The target is a plasmid stabilization protein from unclassified Bacteroidota.

Target sequence: MRIILRIKAQKSISDIAEYIENNGFPGTALSFIARIEKFTESLVIFPNKYPICRQQKFTKRSYRCAVFESDYIFVFKAVNNQLIIYNIIHSKRLK

Starting nanobody, numbered sequentially along the chain: QVQLVEYGGGSVQAGGYLRLSCVASGSNIIFMGMGWYRQAPGKERELVASITGAGSTNYADSVKGRFTISRDNAKNTVYLQMNSLKPEDTAVYYCAAGFFLYSTPDYWGQGTQVTVSS

This is the structural model for those sequences.
Amino acid sequence: MRIILRIKAQKSISDIAEYIENNGFPGTALSFIARIEKFTESLVIFPNKYPICRQQKFTKRSYRCAVFESDYIFVFKAVNNQLIIYNIIHSKRLK
Amino acid sequence: QVQLVEYGGGSVQAGGYLRLSCVASGSNIIFMGMGWYRQAPGKERELVASITGAGSTNYADSVKGRFTISRDNAKNTVYLQMNSLKPEDTAVYYCAAGFFLYSTPDYWGQGTQVTVSS
Repeated sequence: MRIILRIKAQKSISDIAEYIENNGFPGTALSFIARIEKFTESLVIFPNKYPICRQQKFTKRSYRCAVFESDYIFVFKAVNNQLIIYNIIHSKRLK
Repeated sequence: QVQLVEYGGGSVQAGGYLRLSCVASGSNIIFMGMGWYRQAPGKERELVASITGAGSTNYADSVKGRFTISRDNAKNTVYLQMNSLKPEDTAVYYCAAGFFLYSTPDYWGQGTQVTVSS
């Protein structure tokens, strides 16, 4: 199954990485990137394990929400042998 | 957005060497993995070498021990040192970048020709 990062997800990764780099130890942002890549591999294995997102704007498109490290929510869909990551959102911003 | 420009392609005799460079521009490039792909006439594009933002490397079996990928984050540049070149290394070499090594690269250069003659 191929992993596709949509532009909004790419921007979110970049913004989170910049925040971590500015507020953490050297290499912490790159460690975060490596950890989310490993998490997306787990999404590929069993994407239907994760629930449909509760938010109406995502529910209409049947997007799934997976929580990563208690703080981040991956908004994604598995379709046509692809795992498409629409966005990565901090959990406090998802209302 | 990321832009990638390859340099250093050319023609060389078998047993020779070349060094390719790829200069990247974009505010998020330091968090991305980078790599080199190649495509010979009539063949599919293949991974040659990749390097993560943290410096971890991976190589195709066909180039192990001959090619070395390296990265200079201060210059946003990735290099491919190509030693002991063989005629089968003849291809267009493409620089590529993306956040995830397991996904299709998000950005591509226009490519640079490498020709190795007998």

All structures and binding outcomes here are computed predictions, not measurements.

## Variant 1: positions 30 and 102

The binder takes tyrosine in place of Ile30 in CDR1 and asparagine in place of Tyr102 in CDR3. Ile30 only grazes target Leu30, while Tyr102 makes a backbone hydrogen bond to target Glu37.

This variant is predicted to bind better and becomes the running best. Tyr30 now rests against target Leu30, and Asn102 has no lasting contact. The ring probably covers the leucine more fully, though neither mutation is tested alone.

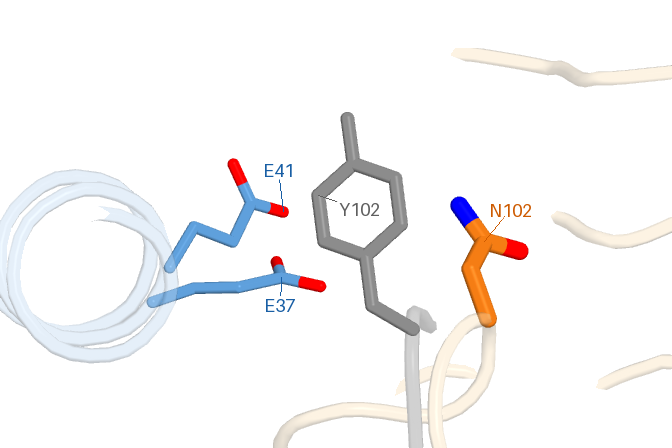
Asparagine in place of Tyr102 near target Glu37 and Glu41, with the old side chain gray, the new one orange and target residues blue. These views use one predicted model apiece and draw its polar contacts as dashes; a bond that most other predictions lack is treated as absent in the text.

## Variant 2: positions 31, 99 and 107

Isoleucine goes in place of both Phe31 and Phe99, and methionine in place of Tyr107. In CDR1, Phe31 covers target Ala17, Glu18, Glu21, Ala29 and Ile33. In CDR3, Phe99 lies against target Leu5, Gln10, Ile13 and Ser14, and Tyr107 hydrogen-bonds to that glutamine.

Should these mutations be made, recognition is expected to deteriorate, so the running best stands. The isoleucines keep hydrophobic contacts but miss target Ser14, Glu18 and Glu21. Binder positions 28 and 107 lose their hydrogen bonds, although Asn102 gains one to target Glu41. Flat rings may span these helices better than branched side chains.

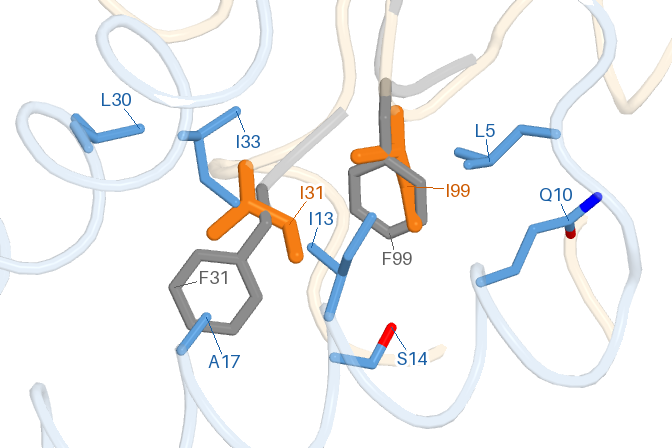
Isoleucine in place of Phe99 and Phe31, with target Leu5, Ile13, Ala17 and Ile33.

## Variant 3: positions 54 and 99

Here we have isoleucine in place of Ala54, a CDR2 residue that brushes target Leu30, and tyrosine in place of Phe99, which sits between target Leu5 and the helix carrying Ile13.

Engineered into the running best, the pair roughly preserves predicted binding and is not kept. Ile54 packs against target Leu30, while Tyr99 holds the helix but loses target Leu5. A gain and a loss may cancel, or both may be negligible.

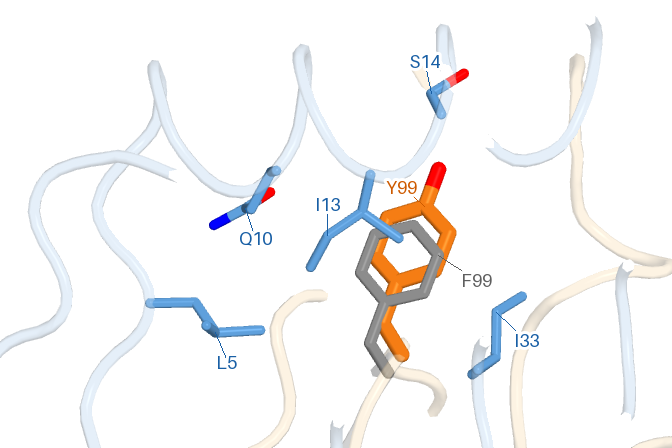
Tyrosine in place of Phe99, with target Leu5, Gln10, Ile13 and Ser14.

## Variant 4: positions 30, 98 and 102

This variant has isoleucine in place of Tyr30, serine in place of Gly98 in CDR3, and tyrosine in place of Asn102. Only Tyr30 has a steady partner, target Leu30.

The variant is thought to leave the binder far less able to bind, and is dropped. No reliable bound arrangement emerges. Since this is the starting sequence plus Ser98, both the serine and the undoing of variant 1 are suspects.

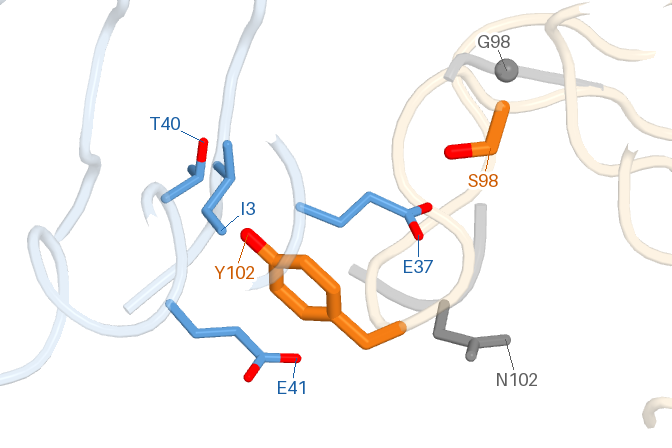
Tyrosine in place of Asn102 and serine in place of Gly98, with target Ile3, Glu37 and Glu41.

## Variant 5: positions 28, 53 and 99

Histidine goes in place of Asn28, tyrosine in place of Gly53 and threonine in place of Phe99. Asn28 in CDR1 hydrogen-bonds to target Ser14, Gly53 in CDR2 skims target Leu30, and Phe99 covers the patch around target Ile13.

With these changes, predicted recognition deteriorates sharply, and none is kept. The binder cannot be placed with confidence. A small polar threonine would plausibly leave the hydrophobic patch poorly covered, but the blame may be shared.

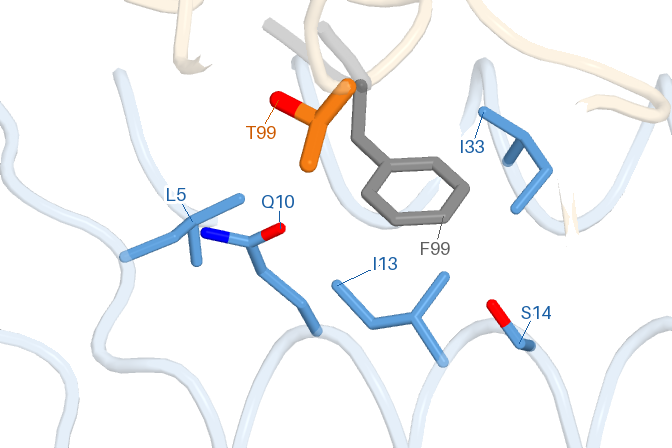
Threonine in place of Phe99, laid onto the earlier design's pose, with target Leu5, Gln10 and Ile13.

## Variant 6: positions 31, 99, 106 and 107

We put tryptophan in place of Phe31, tyrosine in place of Phe99, glutamate in place of Asp106 and arginine in place of Tyr107. Both phenylalanines lie along the target helix bearing Ile13 and Ala17; Asp106 and Tyr107 hydrogen-bond to target Gln10.

Built into the running best, the set loosens modelled binding and is discarded. Both hydrogen bonds disappear, Trp31 loses target Glu18, and Tyr99 again misses target Leu5. Since Tyr99 is tolerated in variant 3, the other mutations seem likelier causes.

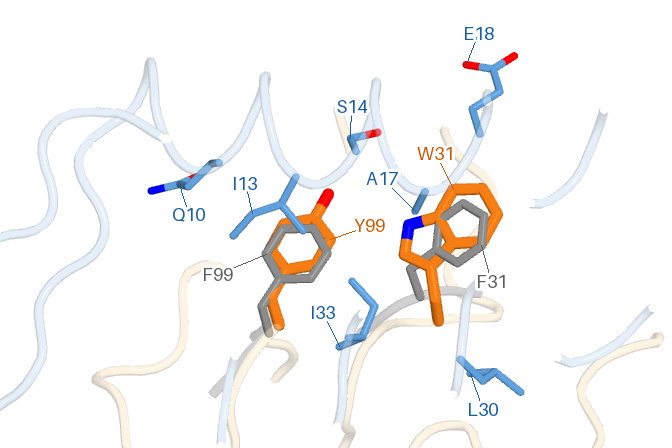
Tryptophan in place of Phe31 and tyrosine in place of Phe99, with target Ile13, Ala17, Glu18 and Ile33.

## Variant 7: positions 30, 100, 101 and 104

The mutations are isoleucine in place of Tyr30 and, in CDR3, leucine in place of Phe100, aspartate in place of Leu101 and serine in place of Thr104. Tyr30 touches target Leu30, and Phe100 nestles among target Leu5, Ile36, Glu37 and Thr40. Leu101 grazes target Glu37, while Thr104 hydrogen-bonds to the backbone of target Ile3.

The variant is predicted to bind far less well and is set aside. With no dependable pose, we can only infer that leucine underfills the ring's site or that aspartate repels target Glu37.

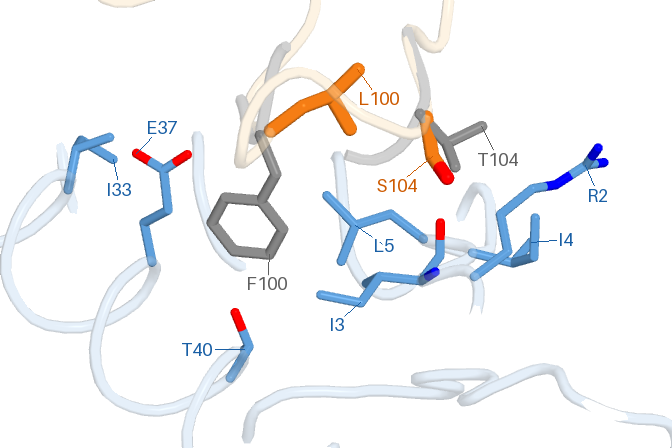
Leucine in place of Phe100 and serine in place of Thr104, laid onto the earlier design's pose, with target Ile3, Leu5 and Glu37.

## Variant 8: positions 28, 30 and 31

CDR1 receives tyrosine in place of Asn28, phenylalanine in place of Tyr30 and asparagine in place of Phe31. On the target, the old residues meet Ser14, Leu30 and the surface around Ala17 and Ile33, respectively.

Should these be made, recognition is expected to fall steeply, so they are left behind. No convincing complex forms. Trading the broad nonpolar face of Phe31 for a small amide is a likely contributor.

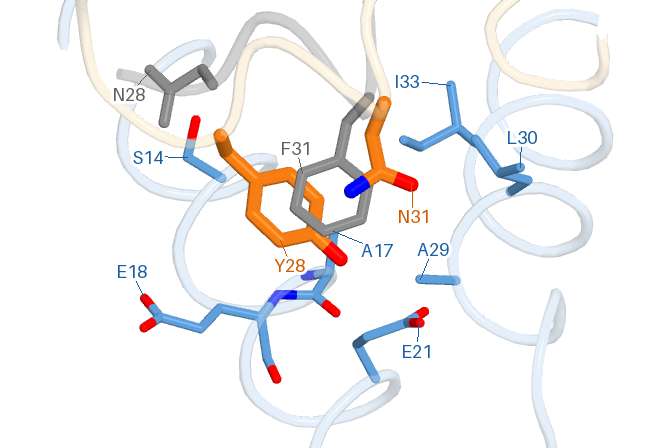
Asparagine in place of Phe31 and tyrosine in place of Asn28, with target Ser14, Ala17 and Ile33.

## Variant 9: positions 99 and 106

Valine goes in place of Phe99, which spans target Leu5, Gln10, Ile13 and Ser14, and serine in place of Asp106, a hydrogen-bond partner of target Gln10.

In the running best, the pair weakens predicted binding and is not retained. Ser106 keeps the bond. Val99 adds a backbone bond to the same glutamine and reaches target Ile33, but loses Leu5 and Ser14. Binder Asn28 and Tyr107 also lose their hydrogen bonds, and some new CDR1 packing apparently fails to compensate.

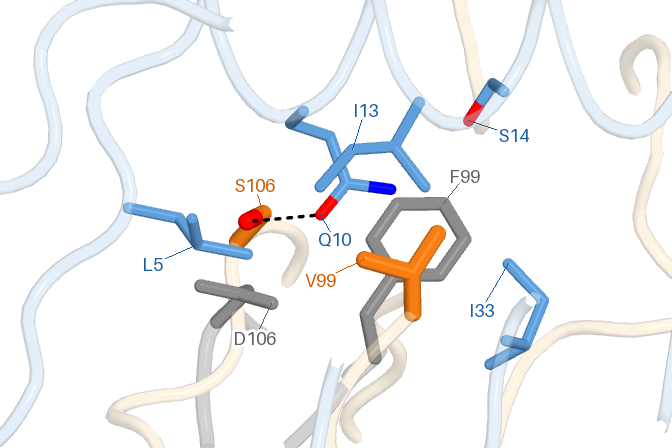
Valine in place of Phe99 and serine in place of Asp106, with target Leu5, Gln10 and Ile13.

## Variant 10: positions 54, 98, 101 and 106

This time aspartate goes in place of Ala54, arginine in place of both Gly98 and Leu101, and glutamate in place of Asp106. Ala54 and Leu101 merely brush target Leu30 and Glu37, respectively. Gly98 has no steady partner, and Asp106 bonds to target Gln10.

The variant is thought to leave the binder better able to bind, and becomes the running best. Arg101 makes a backbone hydrogen bond to target Glu37, and the longer Glu106 lies against target Leu5 and Gln10. Asn102 now pairs backbone to backbone with target Ile3. Tyr30 bonds to target Glu21, though CDR1 sheds other contacts.

The added backbone bonds may outweigh the repulsion between Arg98 and nearby target Arg2, but no single mutation can take the credit.

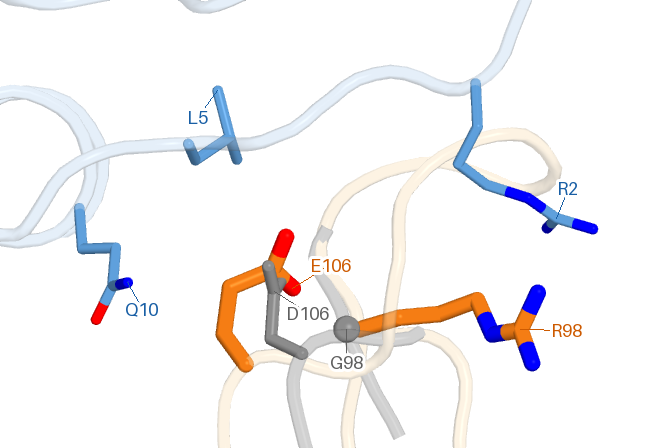
Glutamate in place of Asp106 and arginine in place of Gly98, with target Arg2, Leu5 and Gln10.

## Variant 11: positions 100 and 103

We try leucine in place of Phe100 and arginine in place of Ser103. Phe100 now contacts target Ile3, Leu5, Ile13, Ile36, Glu37 and Thr40, and Ser103 sits against target Ile3.

With both made, computed recognition deteriorates greatly, and the running best is unchanged. The binder finds no trustworthy pose. Leucine may bridge the target's strand and helices poorly, or arginine may crowd the strand near target Arg2.

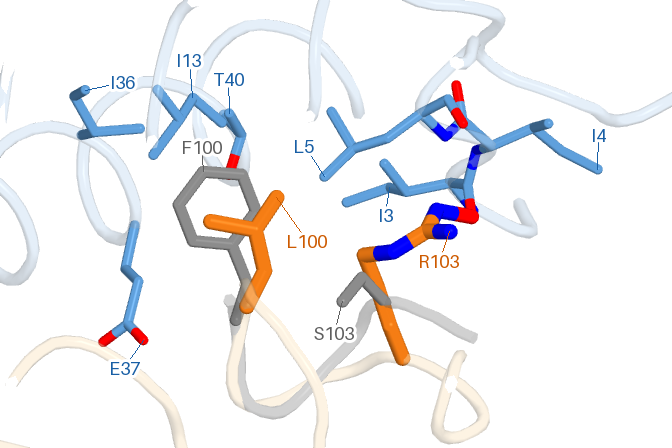
Leucine in place of Phe100 and arginine in place of Ser103, with target Ile3, Leu5 and Ile36.

## Variant 12: positions 100 and 103 again

Now proline goes in place of Phe100, between the target's strand and helices, again with arginine in place of Ser103 beside target Ile3.

Engineered into the running best, these greatly loosen predicted binding and are dropped. Placement is again uncertain. Proline removes the aromatic ring and constrains the loop, but Arg103, shared with variant 11, could explain both results.

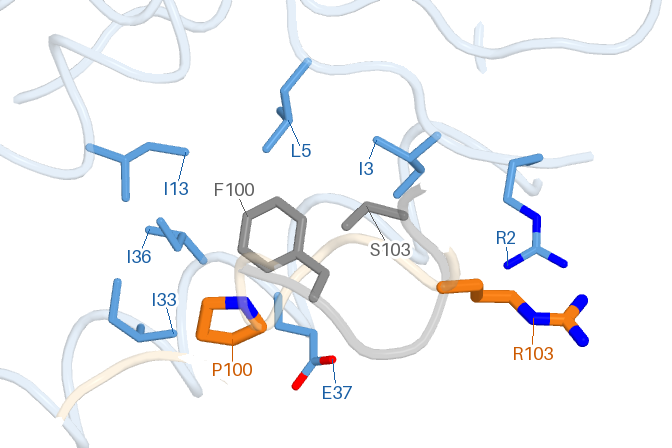
Proline in place of Phe100 and arginine in place of Ser103, laid onto the earlier design's pose, with target Arg2, Ile3 and Ile36.

## Variant 13: positions 32, 102 and 106

Glycine goes in place of Met32, phenylalanine in place of Asn102 and aspartate in place of Glu106. Met32 in CDR1 has no lasting target contact, Asn102 pairs with target Ile3, and Glu106 touches target Leu5 and Gln10.

This variant is predicted to be far less able to bind and is not kept. The binder shifts: Phe102 lies against target Ile3, Glu37, Thr40 and Glu41 without the backbone bond, and binder Tyr30 and Asp106 disengage as Ile29 moves in. Lost strand pairing may matter, and glycine may make CDR1 too flexible.

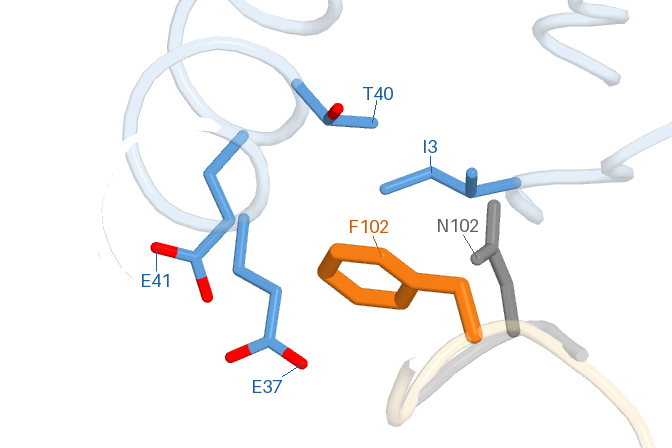
Phenylalanine in place of Asn102, the old binder laid onto the new pose, with target Ile3, Glu37 and Glu41.

## Variant 14: positions 100, 102 and 103

CDR3 takes leucine in place of Phe100, arginine in place of Asn102 and asparagine in place of Ser103. All three old residues touch target Ile3, and Phe100 also reaches both helices.

Should these be made, recognition is expected to worsen greatly, so none carries forward. Leu100 loses target Ile13, Ile36 and Thr40. Binder positions 102 and 104 stop pairing with target Ile3, and Glu106 in the binder loses its packing. A salt bridge from Arg102 to target Glu41 and new bonds to the target backbone at Met1 and Ile3 seem poor substitutes.

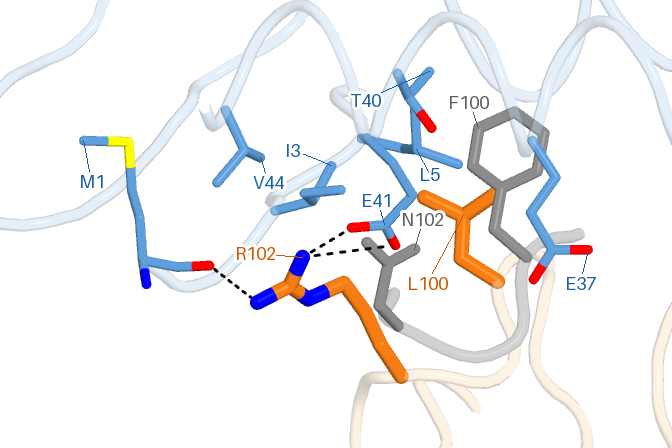
Leucine in place of Phe100 and arginine in place of Asn102, with target Met1, Ile3, Leu5 and Glu41.

## Variant 15: positions 27, 53 and 102

Alanine goes in place of Ser27, and leucine in place of both Gly53 and Asn102. Ser27 in CDR1 skims target Glu18, Gly53 skims target Leu30, and Asn102 pairs with target Ile3.

Engineered into the running best, these mutations tighten predicted binding and are all carried forward. Leu53 reaches target Ile33, and Leu102 keeps the backbone bond while packing against target Ile3 and Glu41. Ala27 has no steady contact; nearby, Asn28 gains a hydrogen bond to target Glu18 as Tyr30 loses its bond to target Glu21. Extra nonpolar coverage with the strand pairing intact is the likely benefit.

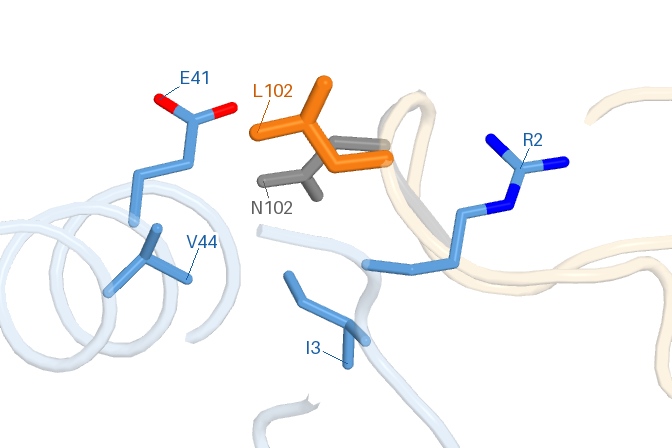
Leucine in place of Asn102, with target Ile3, Glu41 and Val44.

## Variant 16: positions 99, 100 and 102

We put tryptophan in place of both Phe99 and Phe100, which share target Leu5 and Ile13, and valine in place of Leu102, which meets target Ile3 and Glu41.

The variant is thought to bind far less well and is discarded. It has no credible docked position. Two adjacent indoles may be too bulky, although valine could also contribute.

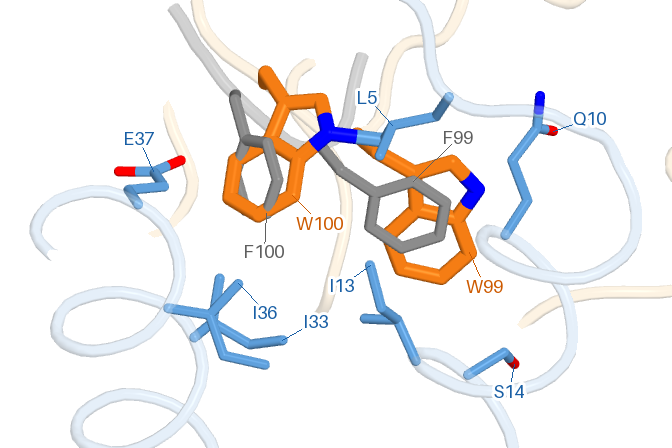
Tryptophan in place of Phe100 and Phe99, with target Leu5, Ile13 and Ile36.

## Variant 17: positions 100, 102, 103 and 106

Leucine goes in place of Phe100, tyrosine in place of Leu102, asparagine in place of Ser103 and aspartate in place of Glu106. Phe100 bridges target Leu5 and the helices, Leu102 and Ser103 lie on target Ile3, and Glu106 meets target Leu5 and Gln10.

With these made, predicted recognition deteriorates sharply, and the running best stays. Leu100 misses target Ile13 and Thr40, the other new residues hardly engage, and the backbone pairing with target Ile3 is lost. CDR3 seems to peel away from the strand.

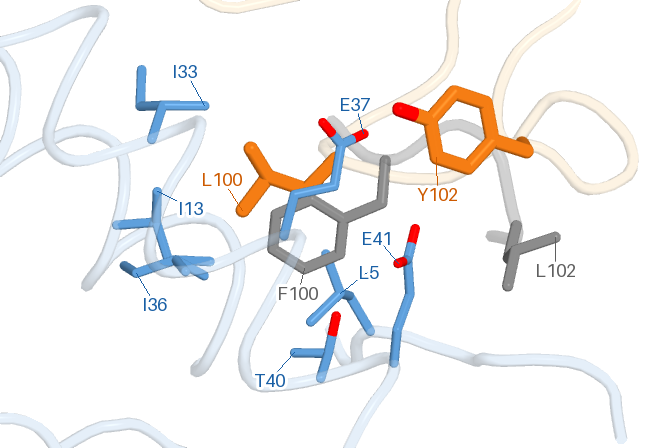
Leucine in place of Phe100 and tyrosine in place of Leu102, with target Leu5, Ile13, Thr40 and Glu41.

## What the target wants

The overall best is variant 15, which builds on variants 1 and 10. Its interface is confidently modelled, and it is predicted to bind far better than the start.

Final sequence: QVQLVEYGGGSVQAGGYLRLSCVASGANIYFMGMGWYRQAPGKERELVASITLDGSTNYADSVKGRFTISRDNAKNTVYLQMNSLKPEDTAVYYCAARFFRLSTPEYWGQGTQVTVSS

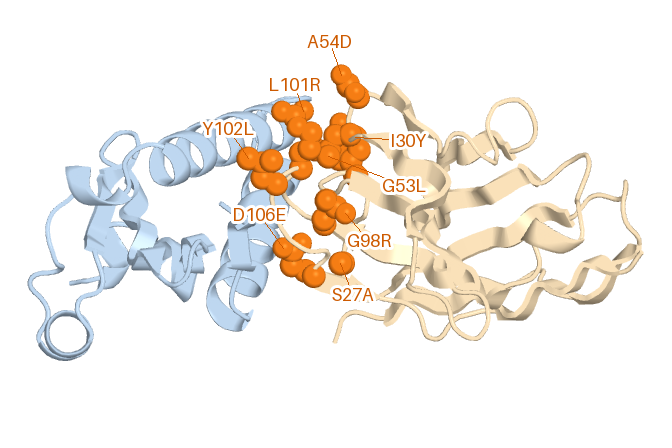
The final complex, with the target pale blue, the binder pale orange and side chains that differ from the start as orange spheres.

The predictions favor three binder phenylalanines at the core: Phe31 over target Ala17 and Ile33, Phe99 over target Leu5, Gln10 and Ile13, and Phe100 among target Leu5, Ile13, Ile36, Glu37 and Thr40. Tyrosine appears tolerable at 99. Every variant replacing Phe100 fares far worse, though each carries other mutations too.

They also favor backbone pairing of binder positions 102 and 104 with target Ile3, with leucine at 102, a small serine at 103 and threonine at 104. Around this core, Tyr30 and Leu53 cover target Leu30 and Ile33, Arg101 forms a salt bridge with target Glu41, and Glu106 reaches target Leu5 and Gln10. These gains arrive in groups, so their individual worth is uncertain.

The predictions argue against smaller residues or tryptophan at the three phenylalanines, larger residues at 103, and new side-chain contacts that come at the cost of the strand pairing.